Side-chain swaps in a nanobody designed against a DUF1491 family protein

The target is a DUF1491 family protein from Rhodobacterales.

Target sequence: MNVRITTEFWISAYRKRLQLLEIPAFVVKKGDDTAGSILIKLNRLDGNAELFHRTLNENFDREWTLFSAASETEIDNTITQQLKFDADLWVLEVEDKNGRHLLDDKSLNA

Starting nanobody, numbered sequentially along the chain: QVQLQESGGGLVQAGGSLRLSCAASGNTFSLFLMGWYRQAPGKEREFVAAITLDGSTEYADSVKGRFTISRDNAKNTVYLQMNSLKPEDTAVYYCASILSGYWGQGTQVTVSS

Computed backbone of the complex, before any changes:
Amino acid sequence: MNVRITTEFWISAYRKRLQLLEIPAFVVKKGDDTAGSILIKLNRLDGNAELFHRTLNENFDREWTLFSAASETEIDNTITQQLKFDADLWVLEVEDKNGRHLLDDKSLNA
Amino acid sequence: QVQLQESGGGLVQAGGSLRLSCAASGNTFSLFLMGWYRQAPGKEREFVAAITLDGSTEYADSVKGRFTISRDNAKNTVYLQMNSLKPEDTAVYYCASILSGYWGQGTQVTVSS
Repeated sequence: MNVRITTEFWISAYRKRLQLLEIPAFVVKKGDDTAGSILIKLNRLDGNAELFHRTLNENFDREWTLFSAASETEIDNTITQQLKFDADLWVLEVEDKNGRHLLDDKSLNA
Repeated sequence: QVQLQESGGGLVQAGGSLRLSCAASGNTFSLFLMGWYRQAPGKEREFVAAITLDGSTEYADSVKGRFTISRDNAKNTVYLQMNSLKPEDTAVYYCASILSGYWGQGTQVTVSS
């Protein structure tokens, strides 16, 4: 029983939406198609990056939350650590100097 | 900014059909991925169906073959055609703008045995 859209479908739709603004989004690591968790690395192209992940709230809305903001090297090390223990994890890299990750989480906009 | 309004809910006998509509306000960008979720009393909200702007669809296993999601982009409206309804389909159905995180108020669907 799937109570959520599949991760693969979500990621496909997310990347297509970014394509409308010509924002590059790469699948750095493929995870489980059905229920894999997702990390989004925002590369601001200035040596710094932000890592986002999603948590589930009481209304079953998934909210994108800033996991970490640091140098790109430090963010990459964090990603490597996460992948060592979760083979099902997806990692996407979004590259935009203006930070347009388009995750549309109201908590990130407020 | 997105506003979503569901309609078309009601009481229907098992085996029957019902069509839900979701009138949306927003732009192509905010309405790129639209979907339907449902919530029965005492249960978590669950995915039903989703459709992208370009027509790609996905369905929950429990509704595959019985439900069809569609959209009319000229009217900014998303539909859920529900056939072969079962009592287990009884729930409040919510329209959602999935990537932008907006939800409608819901419409009640009750399937009697």

Every structure and binding effect described here is computed, and none has been measured.

What does p.Phe29Leu do in the binder's CDR1 loop? Predicted affinity is higher, and this becomes the working design. Like the phenylalanine, leucine lies against the target's Arg17, Leu20, Leu21 and Leu102, with a backbone hydrogen bond to Arg17. Since the partners are unchanged, a smaller aliphatic side chain may simply fit this leucine-rich patch better than a flat ring.

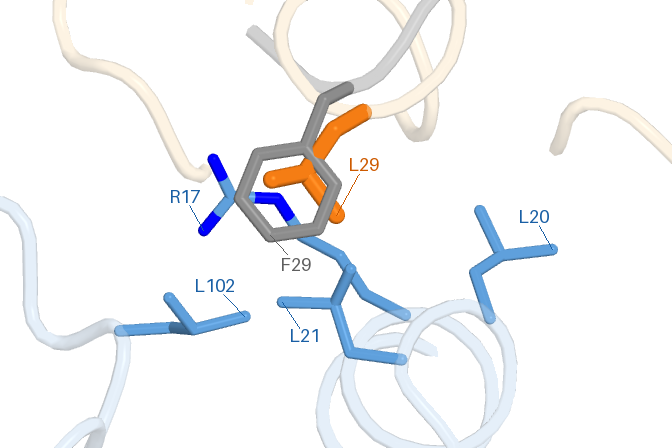
The p.Phe29Leu swap beside target Arg17, Leu20, Leu21 and Leu102, with the old side chain gray, the new one orange and target residues blue. The close-ups each come from a single predicted structure, whose polar contacts are dashed; the discussion ignores those that don't recur across predictions.

How does the neighboring swap p.Thr28Ile fare? It gives higher predicted affinity and joins the working design. Both side chains only graze target Leu20, though a nonpolar one plausibly suits that neighbor better. Elsewhere, binder Phe47 and Ala60 pick up target Asn2, while binder Leu29 loses some of its packing, so the benefit may not be purely local.

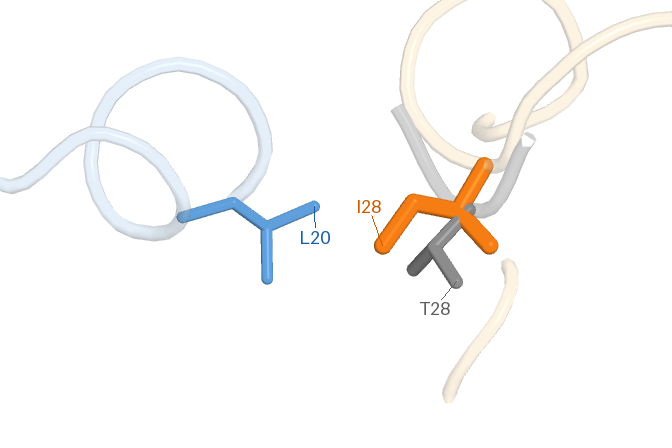
The p.Thr28Ile swap near target Leu20.

What comes of p.Gly101Ser in CDR3? Predicted affinity is about the same, and the working design keeps glycine. The glycine brushes target Lys106, and serine finds no lasting partner. This position appears to lie at the margin of the interface, where an added hydroxyl has little to do.

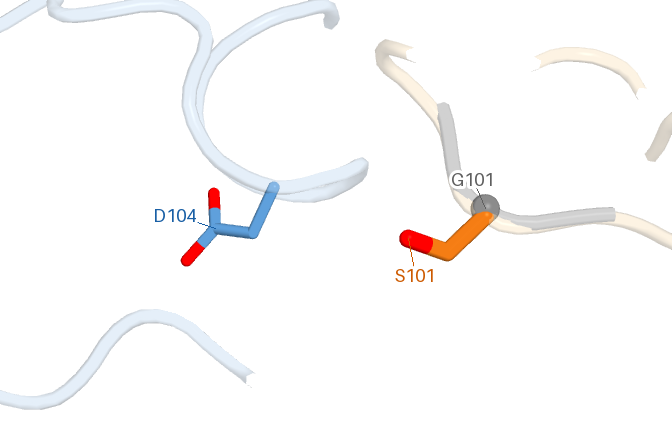
The p.Gly101Ser swap with target Asp104.

What happens when p.Phe32Leu in CDR1 is paired with p.Ala50Ser in CDR2? Predicted affinity is much lower, and neither is kept. Binder Phe32 spreads across Ala13, Lys16, Arg17 and Leu20 on the target helix, while binder Ala50 lightly meets target Ile5 and Phe9. The variant cannot be placed reliably, so its contacts are unknown. Reshaping the helix contact or putting a hydroxyl beside nonpolar residues could each be costly, and the trial cannot separate them.

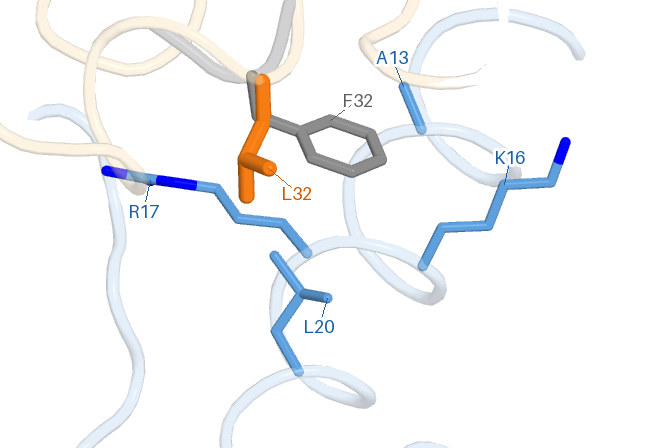
The p.Phe32Leu swap, with the variant laid onto the earlier design's pose, beside target Ala13, Lys16, Arg17 and Leu20.

What is the effect of p.Leu33Val in CDR1? The swap leaves predicted affinity far lower, so leucine stays. Leucine rests against target Phe9 and Ala13, which valine, one carbon shorter, scarcely reaches. Binder Ala50 gains contact with Phe9, but that apparently cannot replace the leucine's nonpolar packing.

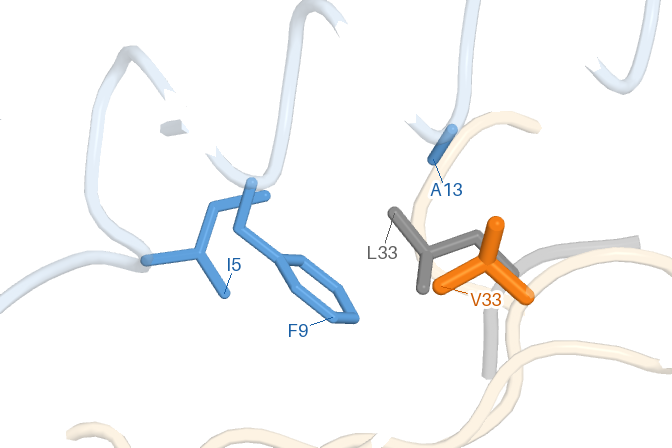
The p.Leu33Val swap among target Ile5, Phe9 and Ala13.

And p.Ile98Val in CDR3? Here predicted affinity is lower, and isoleucine is retained. Isoleucine nestles against target Ile5, whereas valine only skims it, and binder Phe47 also loses packing with target Asn2. The missing methyl group probably helps hold this loop near the start of the target chain.

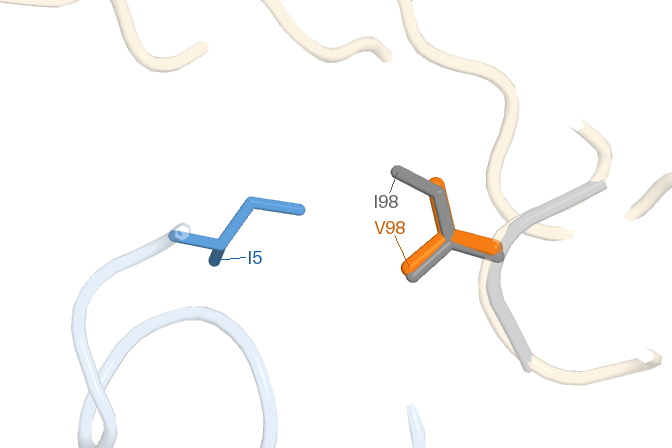
The p.Ile98Val swap next to target Ile5.

How do p.Asp54Ser and p.Glu58Asp perform together in CDR2? Predicted affinity is far lower, and both are dropped. In the working design, Asp54 forms a salt bridge with target Lys16. Binder Glu58 hydrogen-bonds to the backbone and side chain of target Thr6 and leans on Thr6 and Phe9. No trustworthy binding arrangement emerges for the variant. Serine lacks the charge for the bridge and aspartate may be too short for Thr6, but the share of each is unknown.

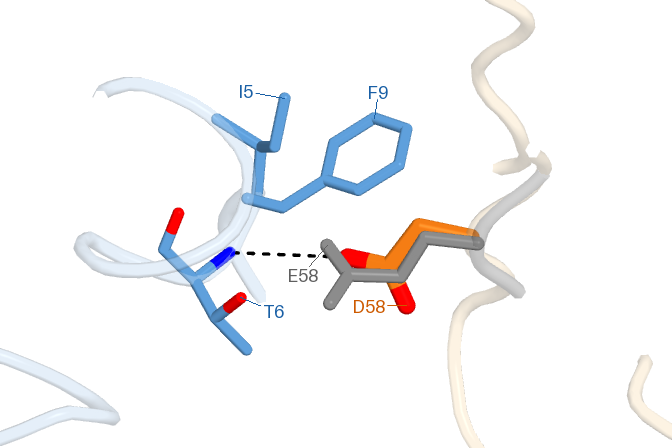
The p.Glu58Asp swap with target Ile5, Thr6 and Phe9.

What follows from p.Thr57Ile in CDR2 with p.Leu99Ile in CDR3? The pair has lower predicted affinity and is set aside. Binder position 57 makes only glancing contact with target Phe9 either way. Ile99 keeps the leucine's target partners Trp10, Ala13 and Arg17 and adds Tyr14, but binder Leu33 loses Phe9 and binder Phe47 loses Asn2. An added local contact need not mean a better overall fit, though this trial cannot assign the cost to either swap.

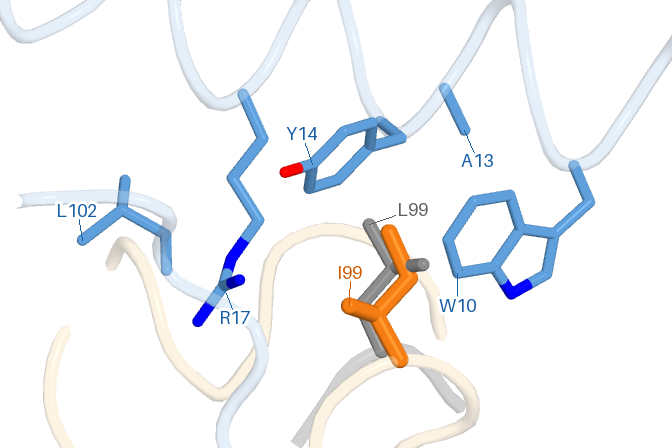
The p.Leu99Ile swap with target Trp10, Ala13, Tyr14, Arg17 and Leu102.

Where does p.Ser56Thr in CDR2 lead? It leads to lower predicted affinity, so serine remains. Serine hydrogen-bonds to target Lys16, while threonine instead sits against target Phe9. Binder Thr52 loses its own contact with that ring, and binder Phe47 parts from target Asn2. The extra methyl may disturb how the loop settles around Phe9.

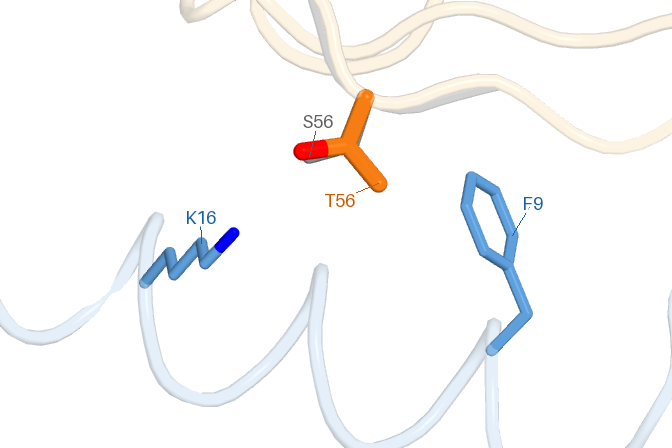
The p.Ser56Thr swap with target Phe9 and Lys16.

What about p.Thr52Ile in CDR2 together with p.Ser100Asp in CDR3? Predicted affinity is higher, and both enter the working design. Threonine meets target Phe9, and isoleucine extends that nonpolar contact to Ala13. Ser100 lies loosely near target Arg17, Asp104 and Lys106, whereas aspartate makes a salt bridge with Arg17. Either change could explain the gain, which comes despite the loss of binder Ser56's hydrogen bond to target Lys16.

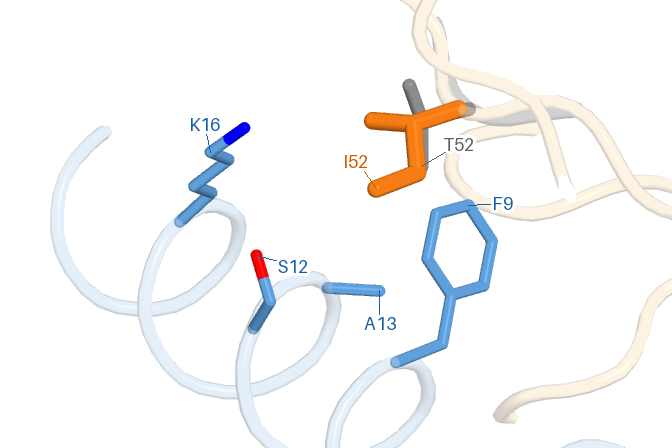
The p.Thr52Ile swap among target Phe9, Ser12, Ala13 and Lys16.

What do p.Asp54Val in CDR2 and p.Asp100Glu in CDR3 bring? With these swaps predicted affinity is much lower, and both aspartates stay. Glu100 preserves the salt bridge to target Arg17, but Val54 gives up the one to Lys16 and has no consistent partner. Binder Phe47 and Asp61 also lose contacts with target Asn2. The lost charge at position 54 is the likelier cause, although a cost from the longer glutamate cannot be excluded.

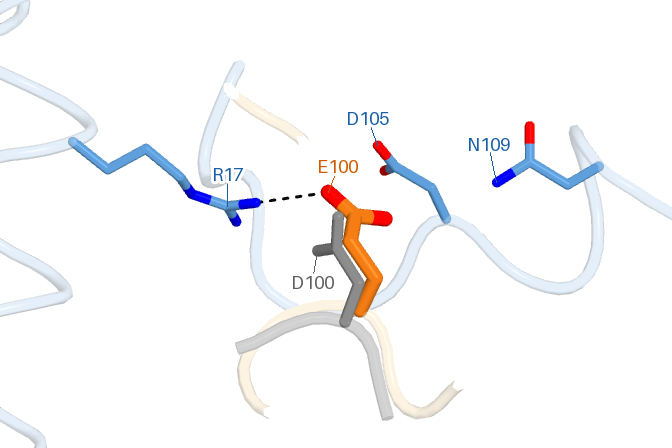
The p.Asp100Glu swap with target Arg17, Asp105 and Asn109.

How does the design respond to p.Ser30Thr in CDR1? Predicted affinity is essentially unchanged, and the swap is not adopted. Both residues just brush target Arg17, and nothing shifts elsewhere. The added methyl seems neither to fill a gap nor to get in the way.

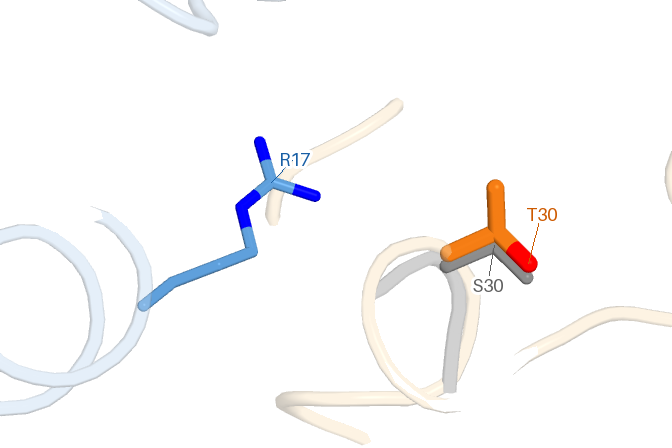
The p.Ser30Thr swap near target Arg17.

What does p.Leu99Val do in CDR3? Far lower predicted affinity results, and leucine is kept. Leucine reaches target Trp10, Ala13, Tyr14 and Arg17, but valine holds only Arg17. Binder Phe47 also loses its backbone hydrogen bond with target Val3. Binder Asp54 and Ser56 gain contacts with target Lys16, yet these appear to be poor compensation for leaving an aromatic patch uncovered.

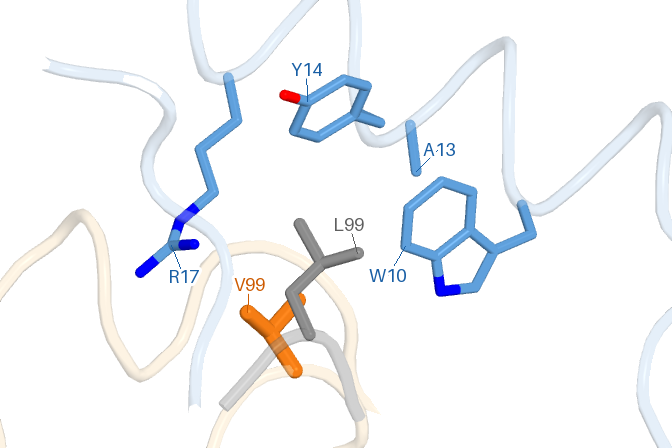
The p.Leu99Val swap with target Trp10, Ala13, Tyr14 and Arg17.

How does p.Phe32Tyr in CDR1 fare alongside p.Leu99Ile in CDR3? Predicted affinity is lower, and the working design takes neither. Tyr32 covers the same target residues as phenylalanine, namely Ala13, Lys16, Arg17 and Leu20, and Ile99 likewise keeps the leucine's partners. Farther off, binder Phe47 and Ala60 lose hold of target Asn2. The local contacts do not explain the drop, and neither swap can be singled out.

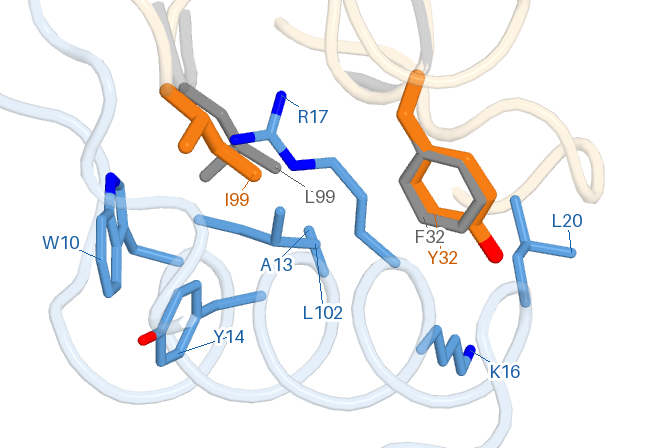
The p.Leu99Ile and p.Phe32Tyr swaps with target Trp10, Ala13, Tyr14, Lys16, Arg17 and Leu20.

What is the result of p.Leu29Ile in CDR1? There is no clear change in predicted affinity, so leucine carries on. Isoleucine keeps the backbone hydrogen bond to target Arg17 and the packing against Arg17, Leu20 and Leu21. This patch seems to accept a medium aliphatic side chain with either branching pattern.

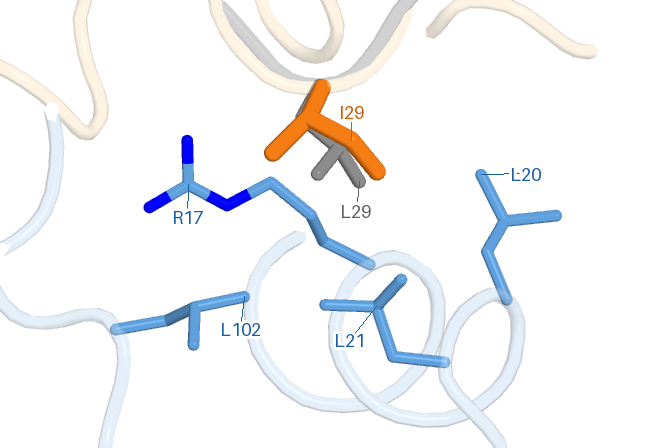
The p.Leu29Ile swap beside target Arg17, Leu20, Leu21 and Leu102.

What does p.Leu99Ile do by itself? Predicted affinity is lower, and leucine again stays. Isoleucine still meets target Trp10, Ala13, Tyr14 and Arg17, although binder Leu29 loses its packing against Arg17. Isoleucine and valine both branch next to the backbone, which may fit poorly here, with valine also falling short in reach. This swap alone could account for the losses in both pairs that included it.

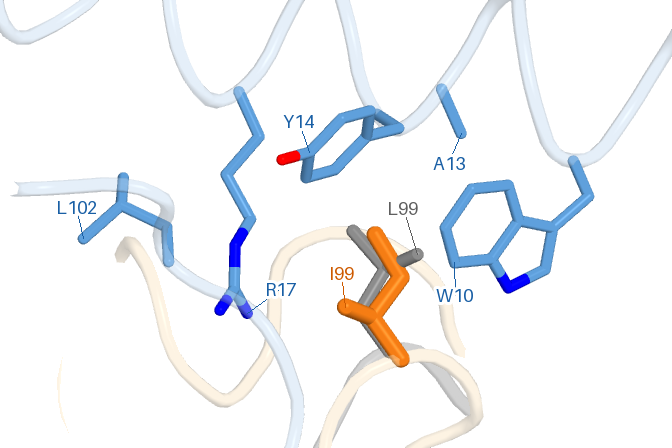
The p.Leu99Ile swap with target Trp10, Ala13, Tyr14, Arg17 and Leu102.

What comes of p.Phe32Gly in CDR1? The variant has lower predicted affinity, and phenylalanine is retained. Without a side chain, position 32 loses target Ala13, Lys16, Arg17 and Leu20, which probably leaves that stretch of helix exposed. Binder Leu29 and Phe47 shed contacts too. Still, the loss is milder than for p.Phe32Leu with p.Ala50Ser, so removal of the ring may not fully explain that earlier result.

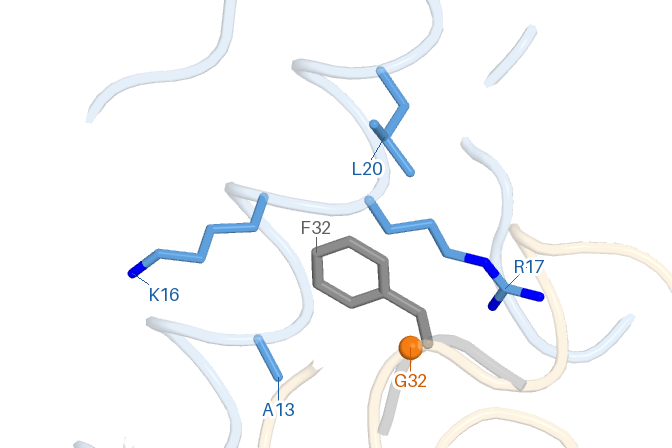
The p.Phe32Gly swap with target Ala13, Lys16, Arg17 and Leu20.

The best design overall carries p.Thr28Ile, p.Phe29Leu, p.Thr52Ile and p.Ser100Asp. Its predicted affinity is much higher than that of the starting nanobody, and its interface is modelled with confidence.

Final sequence: QVQLQESGGGLVQAGGSLRLSCAASGNILSLFLMGWYRQAPGKEREFVAAIILDGSTEYADSVKGRFTISRDNAKNTVYLQMNSLKPEDTAVYYCASILDGYWGQGTQVTVSS

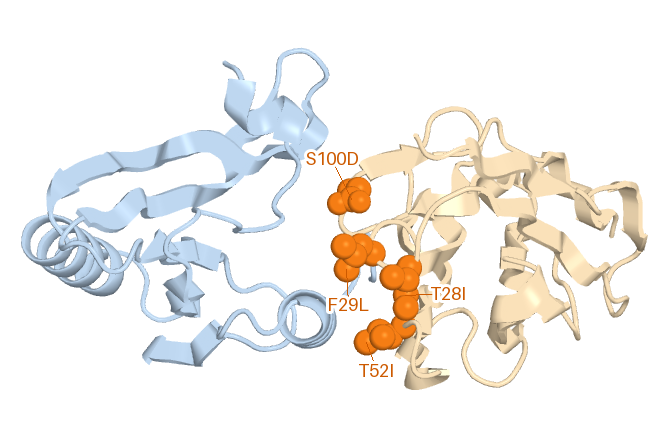
The whole final complex, with the target pale blue, the binder pale orange and side chains that differ from the start as orange spheres.

So what does this target want from a binder? The predictions favor close nonpolar cover of its helix from Phe9 to Leu21. Binder Leu33 lies over Phe9 and Ala13, and binder Leu99 spans Trp10, Ala13, Tyr14 and Arg17. Both appear to need leucine's reach, and position 99 its shape as well. Binder Phe32 supplies a broad ring over the helix, while leucine or isoleucine at 29 and isoleucine at 28 suit the end near target Leu20. Isoleucine at binder position 52 adds cover, though it was tested only together with Asp100.

The predictions also favor acidic partners for the helix's positive charges, with binder Asp54 facing Lys16 and binder Asp100 facing Arg17, although these positions were changed only in pairs. Along the target's opening loop, binder Glu58 bonds to Thr6 and Ile98 meets Ile5. Framework Phe47, never swapped, makes backbone hydrogen bonds with target Asn2 and Val3.

The changes to avoid, by these predictions, are valine at binder positions 33, 98 or 99, isoleucine at 99, threonine at 56 and glycine at 32. Removing the charge at 54, shortening Glu58 and making position 50 polar are suspect, though none was tested alone. Small swaps at binder positions 30 and 101 make little predicted difference.